Biochemist: What is the target, and what do we have to start from?

Structural biologist: It is a winged helix-turn-helix transcriptional regulator of the MarR family, from Paraburkholderia; the sequence may be one domain of the protein. The binder is a 94-residue minibinder. Here are both chains, each numbered from its first residue.

Target: MTTDLEQRFGFLIADVGRLCGKRYDDLAKASVDLTRAQARIIAYLAHYGDMNQVSLAQRLEVAPISAGRLLERLEEKGWVARAANPNDRRELQVSLTPKAEAVLTAARRVGDEVQAEALAGFTPEEAEQFSQMLQRVRANLGPLVER

Starting binder: MSFKDKFLDQLDEFVYDIIQAMNKFGIGHEPAAKKIYSKFDALLDSGNVTEDAVDKVFDSIEEDLRKISREAFRVFKDIIDYYRDILKELVREN

Predicted structure:
């Protein structure tokens, strides 16, 4: 049994995540005419759907002030819309606008390309099993960290 | 795009890159992000955005970040230098 740092679960997960993100950013830059942070926000909204601004900031791993400024820029450009949450006036719900459809399509293609590259050599059955195993890991950890 | 729009796009990229670097070193980023935005907002509000004024803001940010972590400072410095050059070029073109 190896105890090499690179083989440890936590290190491996972090490294794979970093590589996927870096590859996504590289391909999104080539495919869409947005800044890197703007493209990431579009990709998150496309993947996860509408969400409140606080949750988006958490997913971006940025301070709320930074998320607000990034979203203001995207709102000014017409890619996103923000609406006050009537049940919590401190929350703004963020959604993609119809104008973002071409960017949404490009973001989906980038995501699909990263997945195809990452899973190169997997059979369809292996890819499905891998996805299910990741979902199980998420289900085990999610309640413990309350995300 | 207007000068202000181009400047703000690059400022947001700068702050995003600093935050990601801080996260990788386990450093809380919110005070730094607020402070950086405050300094550049004041510069933009002055209505007299010069290359020298941009340099002075970045020099102040560099001093602040050096105090936070010697280990991470090389990464912060690389990010600072990159965006300093970009924002100064935007000012020259304005």
């Amino acid at each position: 049994m190896t105890t090499d740092l690179e083989q440890r679960f936590g290190f491996l997960i972090a490294d794979v995540g970093r590589l996927c993100g870096k590859r996504y950013d590289d391909l999104a830059k080539a495919s869409v005419d947005l800044t890197r942070a703007q493209a990431r926000i579009i990709a998150y909204l496309a993947h996860y759907g509408d969400m409140n601004q606080v949750s988006l900031a958490q997913r971006l791993e940025v301070a709320p002030i930074s998320a607000g400024r990034l979203l203001e820029r995207l709102e000014e450009k017409g890619w996103v819309a923000r609406a006050a949450n009537p049940n919590d006036r401190r929350e703004l719900q963020v959604s993609l606008t119809p104008k973002a459809e071409a960017v949404l399509t490009a973001a989906r293609r980038v995501g699909d390309e990263v997945q195809a590259e990452a899973l190169a050599g997997f059979t369809p059955e292996e890819a499905e099993q891998f996805s299910q195993m990741l979902q199980r890991v998420r289900a085990n950890l999610g309640p413990l960290v309350e995300r | 795009m207007s000068f202000k729009d181009k400047f703000l796009d690059q400022l947001d990229e700068f702050v995003y890159d600093i935050i990601q670097a801080m996260n990788k070193f386990g450093i809380g980023h919110e005070p730094a992000a607020k402070k950086i935005y405050s300094k550049f907002d004041a510069l933009l509000d002055s209505g007299n955005v010069t290359e020298d004024a941009v340099d002075k803001v970045f020099d102040s940010i560099e001093e602040d970040l050096r105090k936070i972590s010697r280990e991470a400072f090389r990464v912060f410095k690389d990010i600072i230098d990159y965006y300093r050059d970009i924002l100064k070029e935007l000012v020259r073109e304005n």

Biochemist: What does the site look like?

Structural biologist: It is mixed. Target residues Arg36, Arg69, Arg73 and Lys77 make it strongly basic, while Val62, Ala63, Ile65 and Leu70 give it a greasy stretch. Thr35, Gln38 and Ser66 add polar groups, and a few acids, such as Asp33 and Glu76, sit among the positive charges. The binder meets it mainly with helices 1 and 2, and helix 4 adds some contacts. All of this is modelled: the structures are computed, and so is the direction of every binding change, with no experiment behind either.

Biochemist: Take the first variant, M1L with D12N. Met1 is in the loop before helix 1, and Asp12 is on that helix. What happens?

Structural biologist: The predicted effect is strongly negative, so the parent stays as it is. In the parent, Asp12 lies against the target's Leu70, and Met1 only grazes Arg73 and Lys77. The variant's complex is not modelled confidently enough to read new contacts. D12N removes a negative charge facing a basic surface, which may matter, but the two mutations come together and neither can be blamed alone.

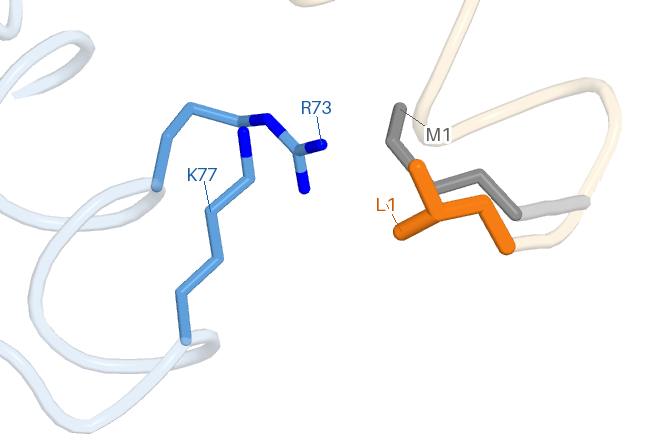
Close-up of M1L laid onto the earlier design's pose, with the old side chain in gray, the new one in orange and target residues Arg73 and Lys77 in blue. These views use one predicted model apiece and draw its polar contacts as dashes; the description keeps to bonds found in a majority of the models.

Biochemist: Next is Y37S, on helix 2.

Structural biologist: This variant is predicted to bind worse, and the parent is kept. Tyr37 covers the target's Ile65, Ser66 and Arg69 with its ring. Serine is far smaller and has no ring, so the likely cost is that lost surface. The model of the variant is too uncertain to show what Ser37 does instead.

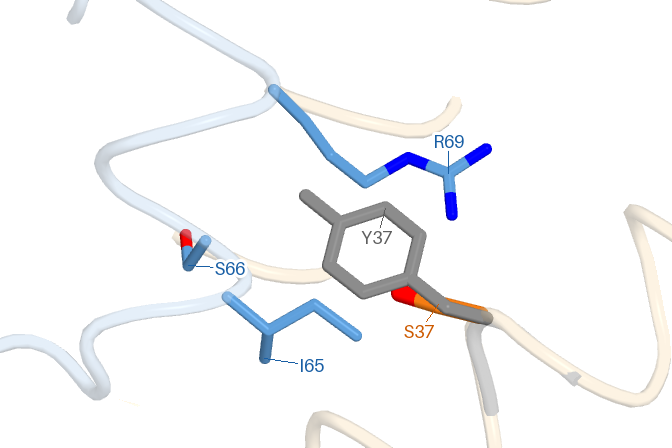
Close-up of Y37S laid onto the earlier design's pose, with target residues Ile65, Ser66 and Arg69.

Biochemist: Still on helix 2, what about D41Y?

Structural biologist: Computed binding goes down, so Asp41 stays. It forms a salt bridge with the target's Arg69. Tyrosine is neutral and cannot replace that charge pair, which probably explains the loss, although here too the new pose is not reliable enough to interpret.

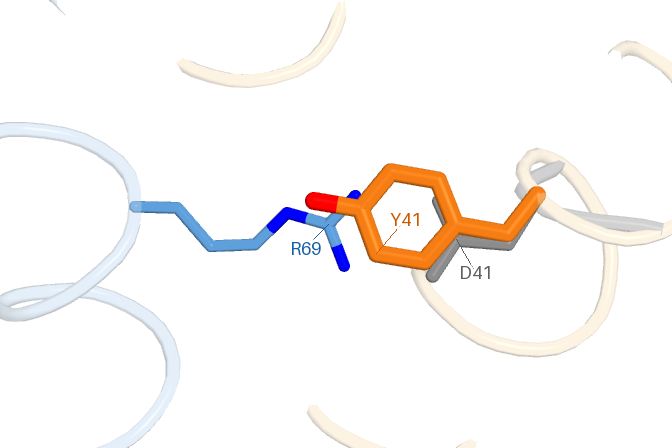
Close-up of D41Y laid onto the earlier design's pose, with target residue Arg69.

Biochemist: And D9Y, on helix 1?

Structural biologist: Much worse, according to the prediction, and the parent is unchanged. Asp9 does several jobs at once: it makes salt bridges with the target's Arg73 and Lys77, hydrogen-bonds to Gln38 and touches Thr35. A tyrosine brings bulk but no negative charge, so it probably leaves the two basic residues without a partner. No trustworthy contacts can be read for Tyr9 itself.

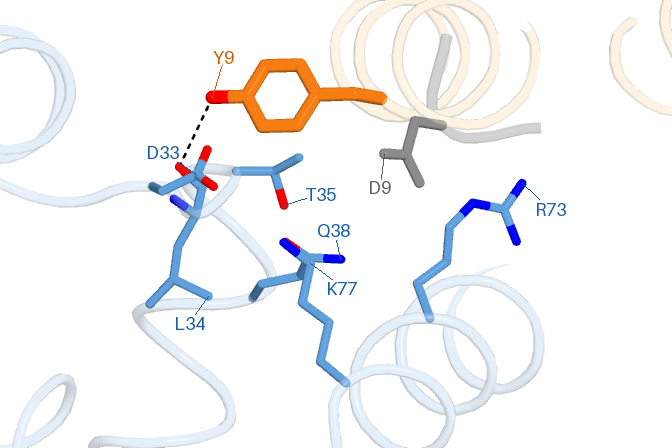
Close-up of D9Y, with target residues Asp33, Leu34, Thr35, Gln38, Arg73 and Lys77.

Biochemist: One helical turn further along is E13Q. It swaps an acid for its neutral amide.

Structural biologist: Predicted binding is improved, and E13Q joins the parent. Glu13 has a salt bridge with the target's Arg36, a hydrogen bond to Thr35 and another to the backbone of Ala37. Gln13 gives up the salt bridge but keeps both hydrogen bonds, adds one to the backbone of Arg36 and still rests against that residue's side chain. My inference is that hydrogen bonding matters more than charge at this spot. Elsewhere, the binder's His29 loses its hydrogen bond to the backbone of Ala63, evidently a tolerable price in the model.

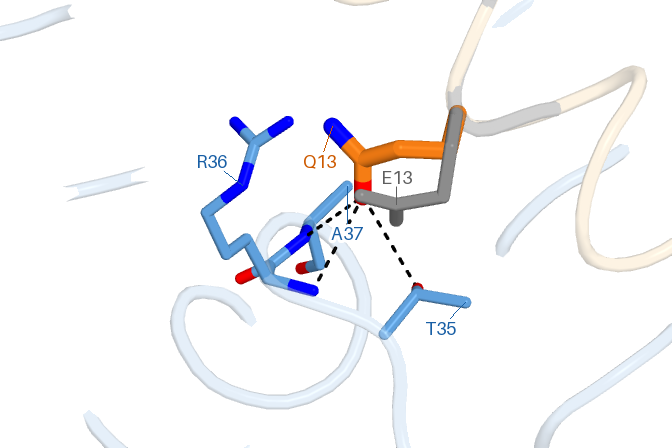
Close-up of E13Q, the old binder laid onto the new pose, with target residues Thr35, Arg36 and Ala37.

Biochemist: With Gln13 in the parent, what does S2T do in the N-terminal loop?

Structural biologist: Predicted binding is essentially unchanged, and the parent keeps Ser2. Neither serine nor threonine has a lasting contact with the target. The added methyl group seems to have nothing to act on.

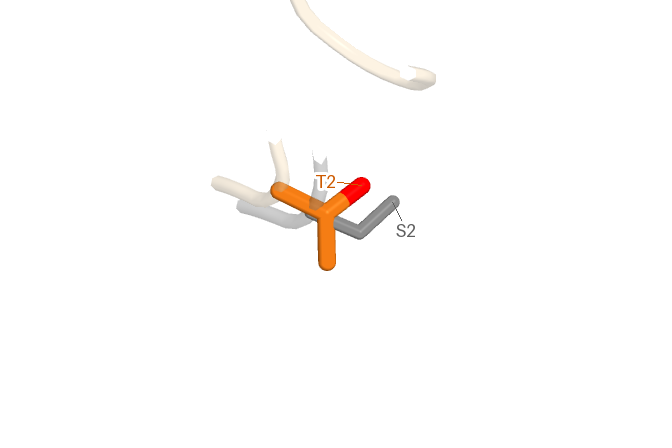
Close-up of S2T, with no target residue close enough to be drawn.

Biochemist: Now a double variant on helix 1: D9Y with I19Y.

Structural biologist: It is predicted to bind far worse, so neither mutation is carried forward. Asp9 still pairs with the target's Arg73 and Lys77 and hydrogen-bonds to Gln38, despite sitting near the like-charged Asp33. Ile19 lies against Val62. The new contacts cannot be read with confidence. D9Y alone was already strongly unfavorable in the earlier parent, so it probably accounts for much of the drop; what I19Y adds is unknown.

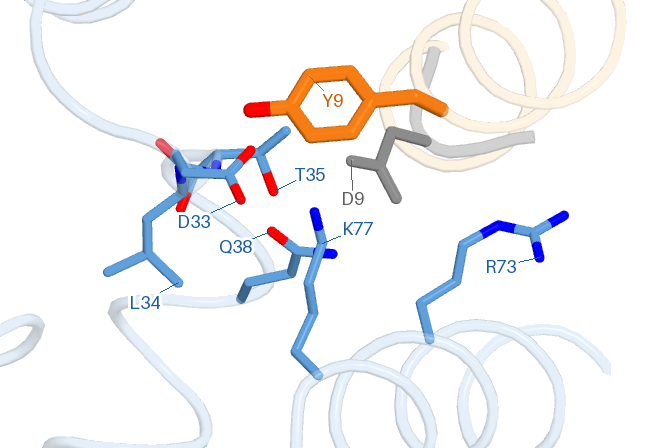
Close-up of D9Y, with target residues Asp33, Leu34, Thr35, Gln38, Arg73 and Lys77.

Biochemist: Then Q13E, which restores the original glutamate, together with Y37F on helix 2.

Structural biologist: The predicted effect is negative, and large; Gln13 and Tyr37 remain. Glu13 regains its salt bridge with the target's Arg36 but no longer hydrogen-bonds to the backbone of Ala37. Phe37 covers the same Ile65, Ser66 and Arg69 as tyrosine does. Undoing E13Q should cost something, since that mutation helped by itself in the model. The listed contacts do not explain so large a drop, though, and the share due to losing tyrosine's hydroxyl is unresolved.

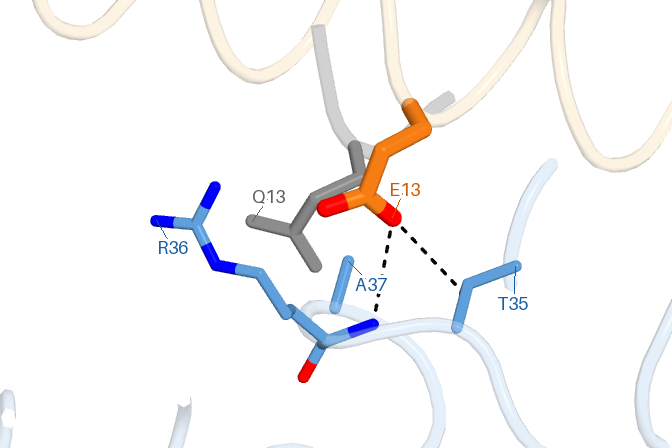
Close-up of Q13E, with target residues Thr35, Arg36 and Ala37.

Biochemist: What about D5H, near the start of helix 1?

Structural biologist: Predicted binding is reduced, and the parent keeps Asp5. That residue has a salt bridge with the target's Arg73 and a hydrogen bond to it from its own backbone, while sitting close to the like-charged Glu76. His5 keeps no steady contact. Around it, the binder's Asp12 turns to pair with Arg73 and leaves Leu70, and Asp9 loses its own bridge to Arg73. The bulky ring probably disturbs this end of the helix, backbone contact included.

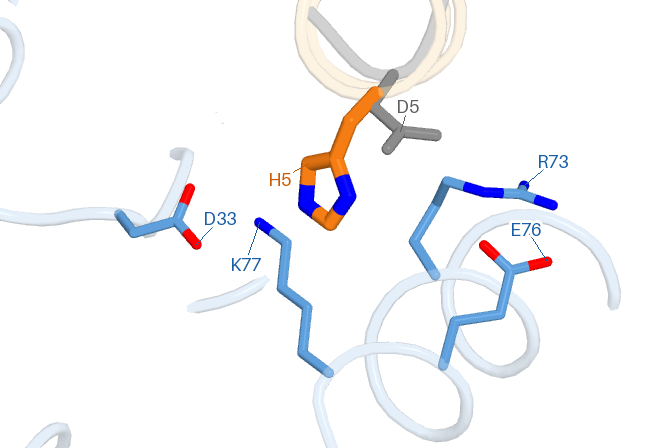
Close-up of D5H, with target residues Asp33, Arg73, Glu76 and Lys77.

Biochemist: Next, L11P and K24E together, both on helix 1.

Structural biologist: Computed binding goes down, and neither mutation is kept. The direct contacts are slim: Leu11 brushes the target's Arg69, Lys24 brushes Ala14, and both touches vanish. Farther off, Asp5 no longer lies against Arg73 and Asp12 leaves Leu70, even as His29 and Tyr37 gain hydrogen bonds to the backbone of Ala63 and to Ser66. Proline fits poorly inside a helix, so a distorted helix 1 is a reasonable suspicion, but this pair alone cannot prove it.

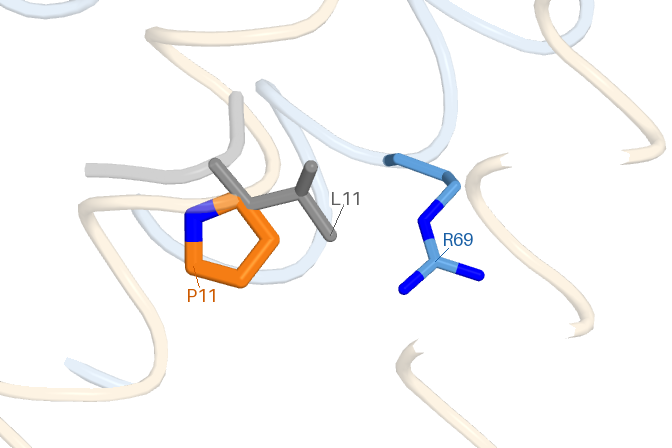
Close-up of L11P, with target residue Arg69.

Biochemist: Back to position 5, with D5G on helix 1 and Y82H on helix 4.

Structural biologist: This variant is predicted to bind better, and both mutations enter the parent. Gly5 loses the salt bridge with the target's Arg73 but keeps the backbone hydrogen bond to it, and the acid near Glu76 is gone. His82 lacks the steady contact that Tyr82 had with Lys22. Relief from the repulsion by Glu76 may help, but the mutations were not separated, so the gain belongs to the pair.

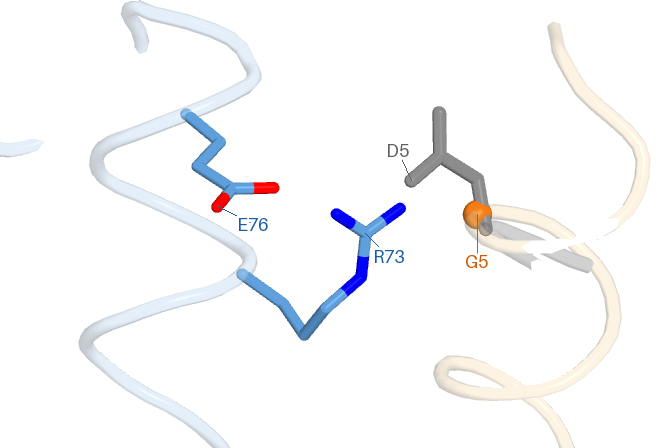
Close-up of D5G, with target residues Arg73 and Glu76.

Biochemist: In this new parent, what does K24E do by itself?

Structural biologist: Next to nothing: predicted binding is about the same, and Lys24 stays. Lysine has no steady contact here, and Glu24 merely grazes the target's Ala14. Even a reversed charge seems to matter little at this edge. That shifts suspicion for the earlier L11P and K24E loss toward the proline, with the caution that the parent has changed since.

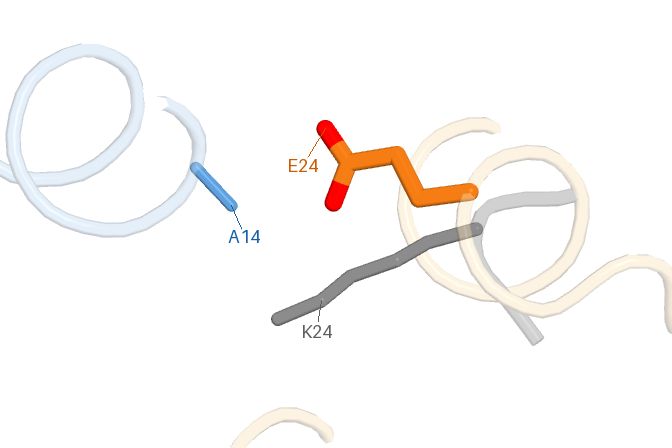
Close-up of K24E, with target residue Ala14.

Biochemist: And L8Y, on helix 1?

Structural biologist: It comes out worse in the prediction, so Leu8 is retained. Both side chains lie against the target's Arg73, but with Tyr8 the backbone hydrogen bond from Gly5 to Arg73 disappears. The larger ring probably crowds the start of the helix.

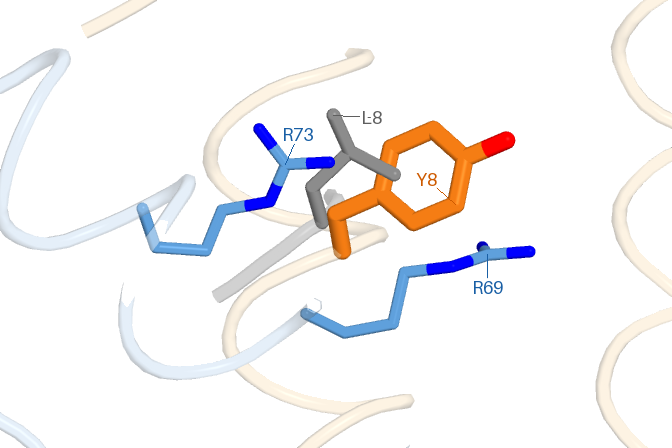
Close-up of L8Y, with target residues Arg69 and Arg73.

Biochemist: Position 19 again, this time as I19E.

Structural biologist: The predicted effect is positive, and Glu19 becomes part of the parent. Ile19 only touches the target's Val62. Glu19 keeps that contact and adds hydrogen bonds to Ser66 and to the backbone of Ala63. The likely reason is that a polar side chain can use groups that isoleucine leaves unsatisfied.

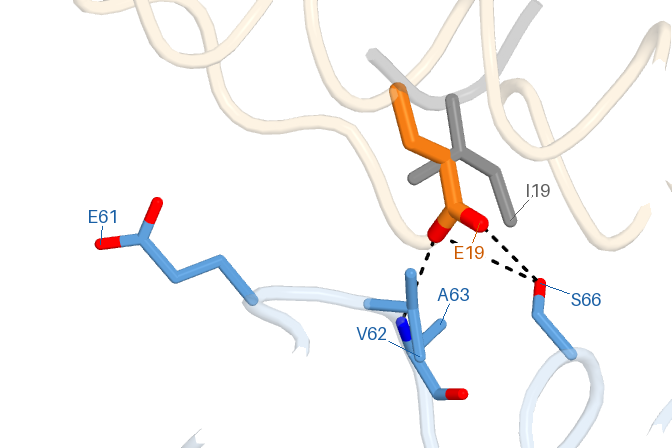
Close-up of I19E, with target residues Glu61, Val62, Ala63 and Ser66.

Biochemist: And D9V, a small greasy residue in place of Asp9?

Structural biologist: Predicted binding falls sharply, and Asp9 stays. Val9 only skims the target's Thr35, Gln38 and Arg73, with neither the hydrogen bond nor the salt bridges. Asp12 picks up a bridge to Arg73 and His29 a hydrogen bond to the backbone of Ala63, but Gly5 loses its backbone bond. Valine has neither charge nor polarity to offer, which is probably the main problem.

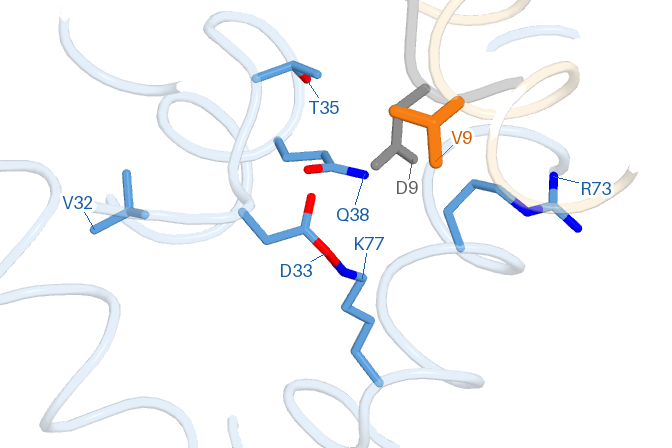
Close-up of D9V, with target residues Val32, Asp33, Thr35, Gln38, Arg73 and Lys77.

Biochemist: So where does the design end up?

Structural biologist: The best-predicted design carries E13Q, D5G, Y82H and I19E, and it is predicted to bind much better than the starting one.

Final binder: MSFKGKFLDQLDQFVYDIEQAMNKFGIGHEPAAKKIYSKFDALLDSGNVTEDAVDKVFDSIEEDLRKISREAFRVFKDIIDHYRDILKELVREN

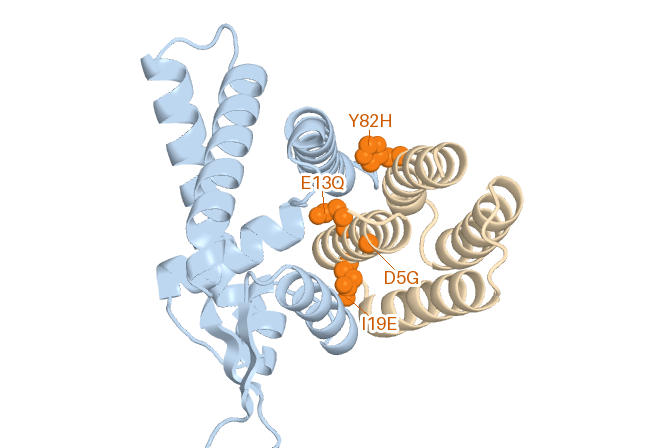
The whole final complex, with the target in pale blue, the binder in pale orange and the side chains that differ from the start as orange spheres.

Biochemist: What does this target want from a binder?

Structural biologist: The predictions favor acids where they meet the basic residues directly. Asp9, facing Arg73 and Lys77, is the clearest case: tyrosine and valine are both strongly unfavorable there. Asp41 opposite Arg69 follows the same logic, and Asp17 pairs with Arg36 throughout, though it was never varied.

More charge is not always better, however. Position 13 favors neutral glutamine, which hydrogen-bonds to Thr35 and to the backbone of Arg36 and Ala37. Position 19 favors glutamate, which reaches Ser66 and the backbone of Ala63 while still touching Val62.

Position 37 wants a broad aromatic side chain over Ile65, Ser66 and Arg69. Serine is predicted to be worse, and whether phenylalanine would do is open. Near the start of helix 1, leucine suits position 8 better than tyrosine. Position 5 seems to suit glycine, which keeps its backbone bond to Arg73, but that rests on a variant that also carried Y82H.

As for what to avoid, the predictions speak against bulky rings at positions 5, 8 and 9, and probably against proline within helix 1. Changing Asp12 is a risk of unknown size, since it was only tested alongside M1L. Positions 2 and 24 look tolerant, so changes there are unlikely to gain much.